# Tuning a helical minibinder against a DUF4158 domain

A surface that mixes oily and charged side chains poses a double problem: a binder must cover the nonpolar patch while compensating any polar groups it cuts off from water. The target here, a DUF4158 domain-containing protein from Mesorhizobium sp., offers such a surface to a 94-residue minibinder. All structures and binding effects described here are computed, not measured.

Target sequence: MDRTWSRQELAEHWSLGFEELARIESKSEALRLGFAAQLKFCQLAGRFPASAAEIPDAAGCHLGDQLVRPVVELFDYDWSGRNGQRTHRRITDWSK

Starting binder: DEEDMIEKVESASEDELREIFAQIMRRARDLFEIVEENEKFVRISDLIEILFYLAEEEYEYAKRKGERKLKKLLIFLARRIERYEELIEKALSQ

Predicted structure:
């Protein structure tokens, strides 16, 4: 995740499809960006992100533009470790 | 409990593994319905819902890698869903 993303890469990897948009639009407006960022991060990295810091700035802005939501909502999202300390372990990594 | 699920998975045939996967995902659905519109559980609700998007693909990937890999996936999913259930029940009892 720690790299530069071109416009083409953002469109390919960090965009929401029609069905994903339809589902997300039923969520509370302030919570849409947090869900979307987690979804696309998981699809790309195969693990859950631990915090907003793991979401590339350009990707957060790209999703925010698509959802018409301010990027600050990504940071306001409750990424708290209280309930999710092990949530960012790789979904497909079973060696541990 | 977790040890019973691990033993069940380790002894399972391929057809049984598919049924175990279905059981895990039905349990995840049950938990999701409890928390899906509750602001106190936004992160857990989102994590469970994202598993719905990914679980079938992860199952097929693990199956292609072999029976051992598939069994490890199922044990991981079962542990994660049980962990979420514990966190949800603790929060609801408070």
């Amino acid at each position: 995740m720690d790299r530069t993303w071109s416009r083409q890469e953002l469109a390919e990897h960090w965009s929401l499809g029609f069905e994903e948009l339809a589902r997300i639009e039923s969520k509370s407006e302030a919570l849409r960006l947090g869900f979307a960022a987690q979804l696309k991060f998981c699809q790309l990295a195969g693990r859950f992100p631990a915090s907003a810091a793991e979401i590339p700035d350009a990707a957060g802005c790209h999703l925010g533009d698509q959802l018409v939501r301010p990027v600050v909502e990504l940071f306001d999202y409750d990424w708290s470790g209280r309930n999710g300390q092990r949530t960012h372990r790789r979904i497909t990594d079973w060696s541990k | 409990d977790e040890e019973d699920m691990i033993e069940k998975v380790e002894s399972a045939s391929e057809d049984e593994l598919r049924e175990i996967f279905a059981q895990i995902m039905r349990r995840a659905r049950d938990l999701f319905e409890i928390v899906e519109e509750n602001e106190k559980f936004v992160r857990i609700s989102d994590l469970i819902e994202i598993l719905f998007y990914l679980a079938e693909e992860e199952y097929e990937y693990a199956k292609r890698k072999g029976e051992r890999k598939l069994k490890k996936l199922l044990i991981f999913l079962a542990r994660r869903i049980e962990r979420y259930e514990e966190l949800i029940e603790k929060a609801l009892s408070q």

Each design mutates the template, meaning the best binder so far. Mutations always refer to the binder, and target residues are labelled as such.

## The middle of helix 3

The first design carries R43S, and its predicted grip on the target loosens sharply. In the template, R43 on helix 3 hydrogen-bonds to target Q38, T87 and the backbone of P49, and rests against target W79. With serine, no reliable binding pose emerges. Arginine combines a long stem with a tip rich in hydrogen-bond donors, and serine probably falls short of those partners.

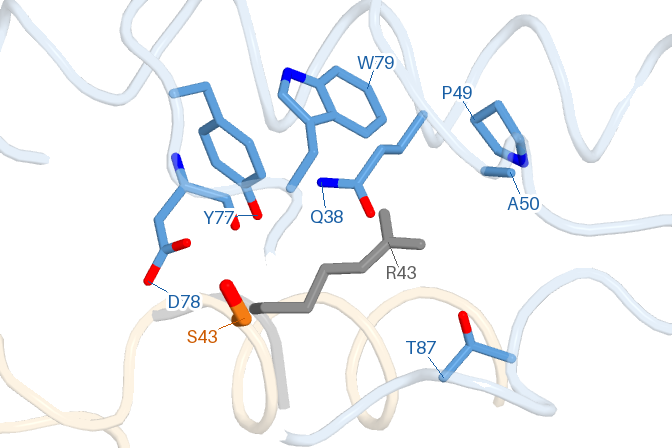
R43S overlaid on the template's pose near target Q38, P49, W79 and T87, with the old side chain gray, the new one orange and target residues blue. Here and below, any dashes link polar atoms that lie close in one sampled model; the text goes by what most predictions agree on, which may be fewer bonds.

Applied together, R43H, L47F and E49I are predicted to disfavor binding strongly. Besides R43, they replace L47, which lies against target F48 and T87, and E49, which forms salt bridges with target R23 and K27 and touches F35. The binder can no longer be placed with confidence, and the cost cannot be divided among the mutations.

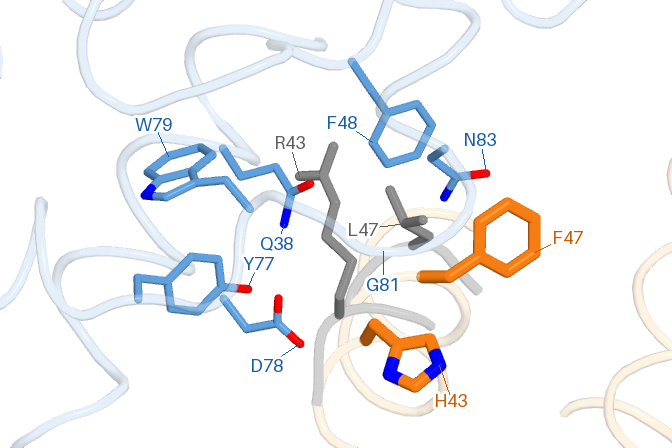
R43H and L47F near target Q38, F48, Y77 and W79.

With L47M alone, interaction with the target is expected to be favored. Methionine keeps leucine's contact with target F48 but gives up T87, and the pose shifts. Binder R43 now leans on target Y77, and binder Y53 gains packing and a hydrogen bond with target E20, while binder K69 leaves target W94. The flexible, unbranched side chain may let the helix settle more comfortably. This design becomes the template.

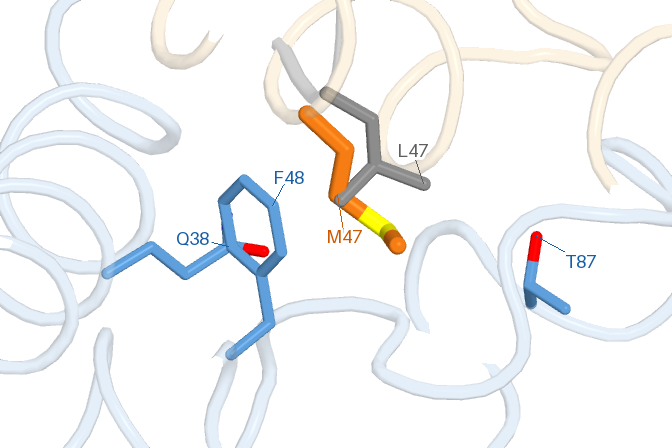
L47M beside target Q38, F48 and T87.

Predicted affinity after D46R, E49D and F76A turns out much lower. In the template, D46 pairs with target K27, hydrogen-bonds to Y77 and touches F35, while F76 on helix 4 has no stable partner. The variant docks differently: R46 meets target H62 and D65 but sits near the like-charged R7, D49 pairs with that R7, and A76 grazes target F18. Reversing one acid's charge and shortening the other plausibly spoils the match with the original site's basic residues.

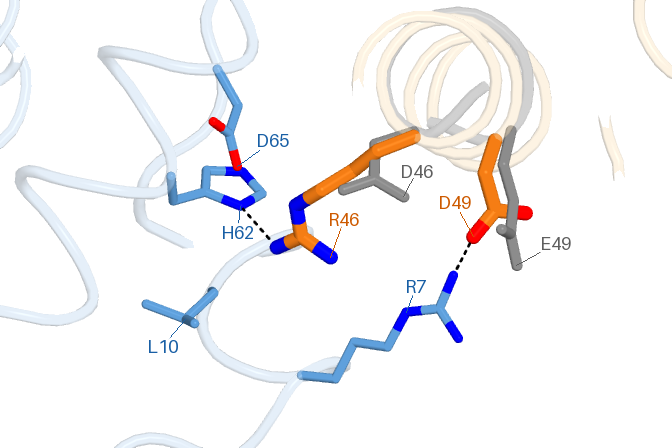
D46R and E49D near target R7, H62 and D65, with the template overlaid on the new pose.

Per the model, binding after R43H and Y53R moves steeply downward. R43 had been hydrogen-bonded to the target's P49 backbone and nestled against its Y77, W79 and G81. Y53 had been hydrogen-bonded to target E20 and in contact with E19, R23 and L39. No dependable pose remains, and either substitution could be responsible.

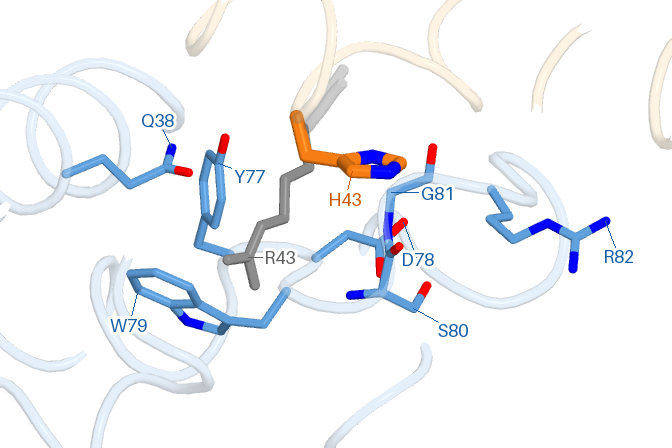
R43H overlaid on the template's pose near target Y77, W79 and G81.

## The loop and the start of helix 3

The modelled grip of the K40Q variant neither tightens nor loosens appreciably. Neither lysine nor glutamine at this loop position holds a lasting contact, so the lost charge seems to matter little. Elsewhere, binder F76 picks up target R90 and binder R43 lets go of target Y77. The template keeps K40.

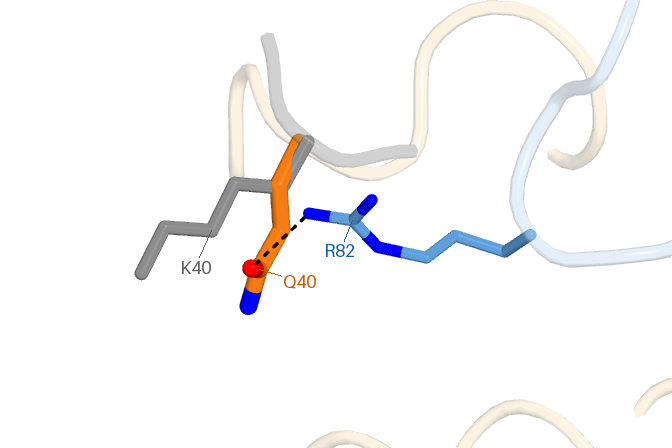
K40Q near target R82, with the template overlaid on the new pose.

Applied to the template, R43I heavily disfavors predicted binding. Isoleucine offers nonpolar bulk where arginine meets target Y77 and W79, but its side chain cannot hydrogen-bond to the target's P49 backbone, and no convincing pose is found. Taken with serine, this suggests that the position needs reach and hydrogen bonding together.

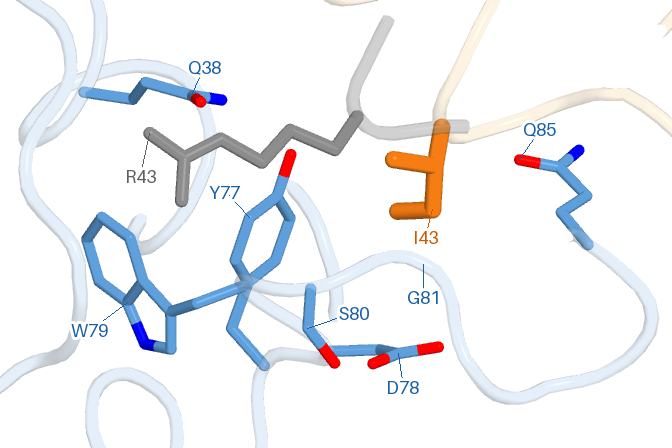
R43I near target Q38, Y77, W79 and G81.

Under V42M and D46Y, the computed interaction is strongly disfavored. V42 fits against target L31 and Y77, close to where D46 engages target K27 and Y77. Both replacements are larger, and tyrosine also removes the charge. Crowding or the lost salt bridge could explain why the variant has no well-defined pose.

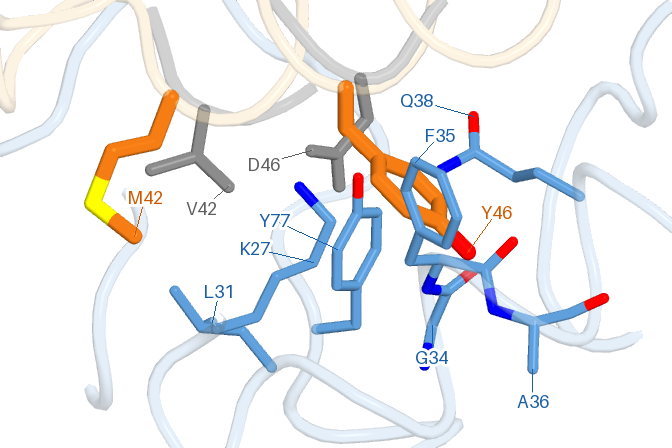
V42M and D46Y overlaid on the template's pose near target K27, L31, F35 and Y77.

## The periphery

Computed affinity following D4E and L87F is essentially unchanged. Position 4 on helix 1 stays out of contact with either acid. On helix 4, phenylalanine reaches target N83 where leucine had no regular partner, while binder R43 loses target G81. A new contact need not bring a net gain, and neither mutation is kept.

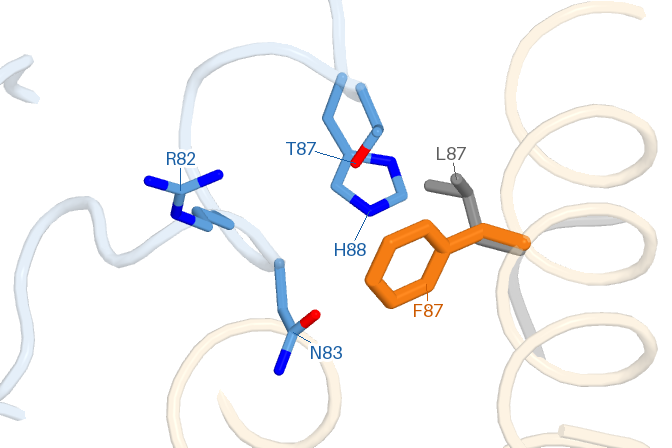
L87F near target R82, N83 and T87, with the template overlaid on the new pose.

With N38D and F52I, modelled binding moves upward. Neither loop position 38 nor position 52 on helix 3 touches the target consistently, before or after, so direct contacts do not explain the gain. The pose shifts, perhaps reflecting a change in how the binder presents helix 3. Both mutations enter the template.

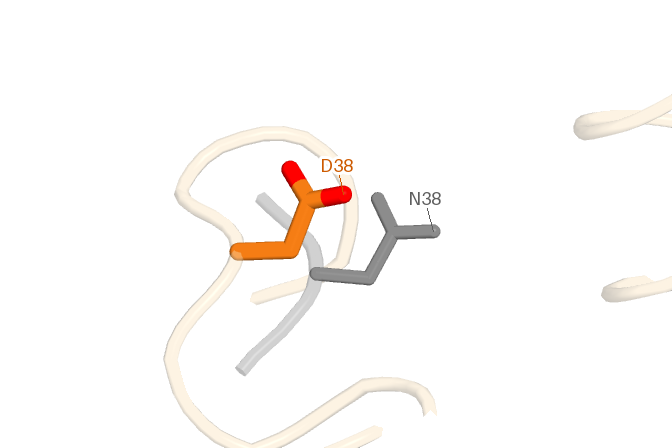
N38D, with no target residue close enough to be drawn.

## Along helix 3 and across to helix 4

The grip of the Y53A variant is predicted to loosen greatly. Tyrosine hydrogen-bonds to target E20 and lies against target R23 and L39, whereas alanine only brushes R23, and the pose shifts. This single mutation suggests that a ring with a polar tip suits a spot where charged and oily residues meet.

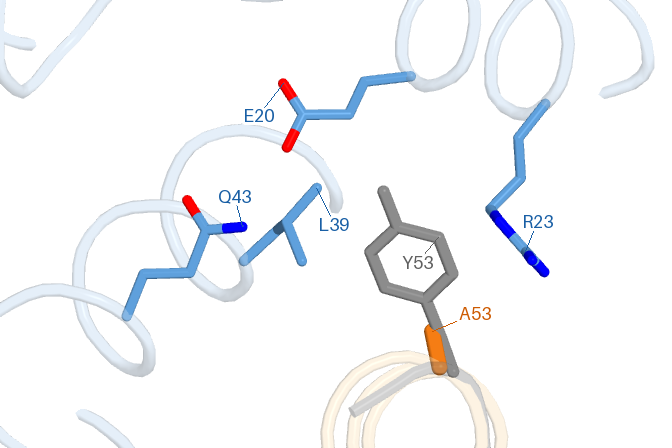
Y53A beside target E20, R23 and L39.

In combination, D46Y, L54N and F76D strongly disfavor binding in the model. D46 again loses its charge, and polar side chains replace both L54, which lies against target C42 and Q43, and F76, which in this template contacts target T92 and W94. No trustworthy pose results. Each change removes a different interaction, so none can be singled out.

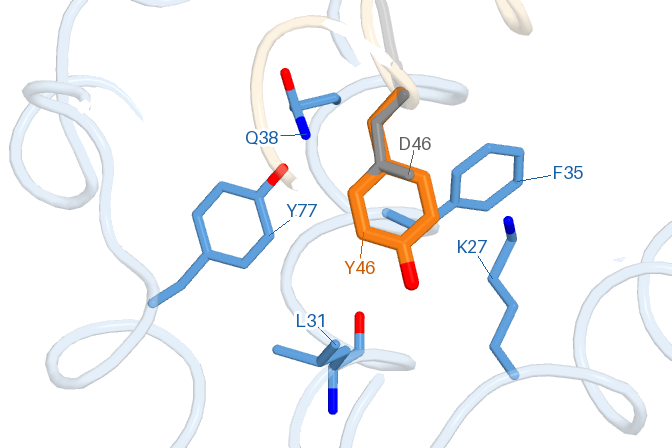
D46Y overlaid on the template's pose near target K27, F35 and Y77.

Under F41T, E49G and R83N, predicted binding is far less favorable. Loop position 41 has no lasting contact in either form. Glycine barely reaches target R23, giving up glutamate's salt bridges with target R23 and K27 and its contact with F35. The pose shifts, and on helix 4 the previously unengaged position 83 hydrogen-bonds to target T87, binder K72 meets target W94, and binder L87 meets target N83 and G84. These gains do not compensate. The lost ion pairs and glycine's tendency to destabilize helices are plausible causes, though E49G is not tested alone.

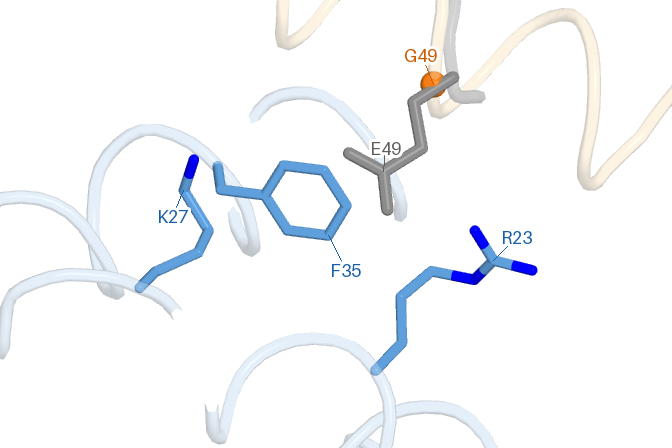
E49G beside target R23, K27 and F35.

Expected affinity following K69E, R80N and A91I, all on helix 4, turns out about the same. K69's hydrogen bond to the target's S95 backbone disappears, as does R80's contact with target F48, while position 91 remains unengaged. The pose shifts and binder F76 finds target H88. The lost contacts appear dispensable or replaceable, and the template stands.

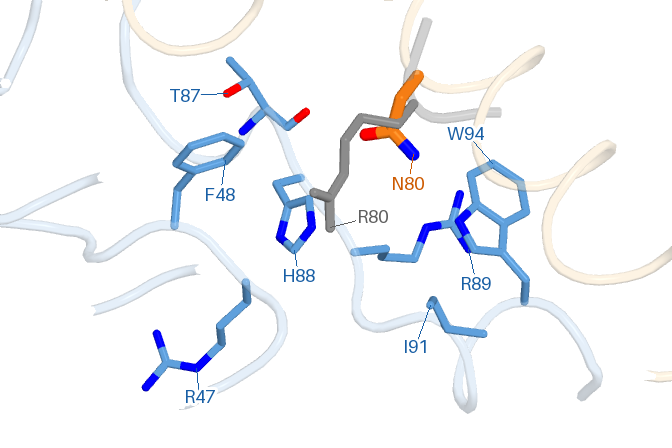
R80N near target R47, F48 and H88.

Per the model, D46E and L54I send binding sharply downward. Both look conservative, yet the binder loses any reliable pose. Glutamate keeps the charge that pairs with target K27 but is longer, and isoleucine moves the branch toward the backbone where leucine meets target C42 and Q43. Exact shape seems to matter at one or both positions.

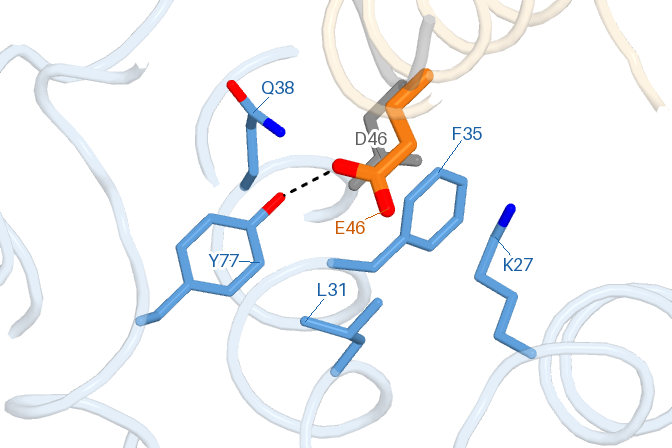
D46E near target K27, F35 and Y77.

The predicted grip of the M47I, L51M and Y84I variant tightens. Isoleucine 47 maintains the contact with target F48. Methionine 51 only skims that ring, where leucine had pressed against both it and target W94, and position 84 on helix 4 loses its faint touch on F48. The pose shifts. Thinner contacts do not explain the improvement, and no single mutation can take the credit. All three are carried forward.

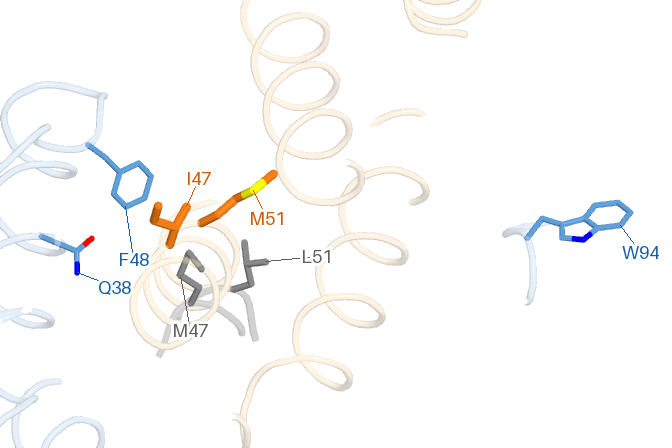
M47I and L51M near target Q38, F48 and W94.

## Helix 2

Applied to the template, R27Q is predicted to be roughly binding-neutral. Neither side chain makes a sustained contact from helix 2, which is consistent with the charge here mattering little. The template retains R27.

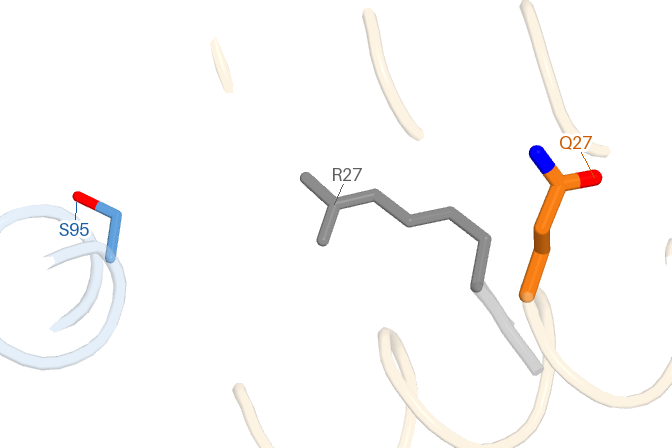
R27Q near target S95.

## The interface as a whole

The best design differs from the start by N38D, L47I (by way of methionine), L51M, F52I and Y84I. It has a confidently modelled interface and is predicted to bind far better than the starting binder.

Final binder: DEEDMIEKVESASEDELREIFAQIMRRARDLFEIVEEDEKFVRISDIIEIMIYLAEEEYEYAKRKGERKLKKLLIFLARRIERIEELIEKALSQ

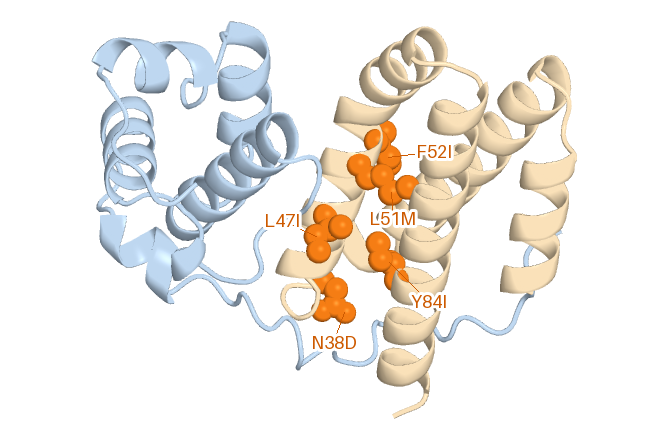
The final complex, with the target pale blue, the binder pale orange and side chains that differ from the start as orange spheres.

The predictions favor an interface carried by helix 3, with a nonpolar center and polar anchors around it. Binder V42 covers target L31 and Y77, I47 meets target F48, I50 sits among target F35, Q38, L39, C42 and F48, and L54 lies against target L39, C42 and Q43. Position 47 accepts several aliphatic side chains, while I50 is never varied.

The best-supported anchors are arginine at 43, which in the final model hydrogen-bonds to target Q38 and the backbones of P49 and W79, and tyrosine at 53, which spans target E20 and L39. The predictions also favor aspartate at 46, hydrogen-bonded to target Y77, and glutamate at 49, paired with target R23 and K27, although these acids are only ever mutated alongside other positions.

They argue against shortening these anchors, removing or reversing their charges, or assuming that a similar side chain will fit. The favorable changes instead lie around target F48 and away from direct contact, and each improved design keeps all the anchors while slightly reseating the binder.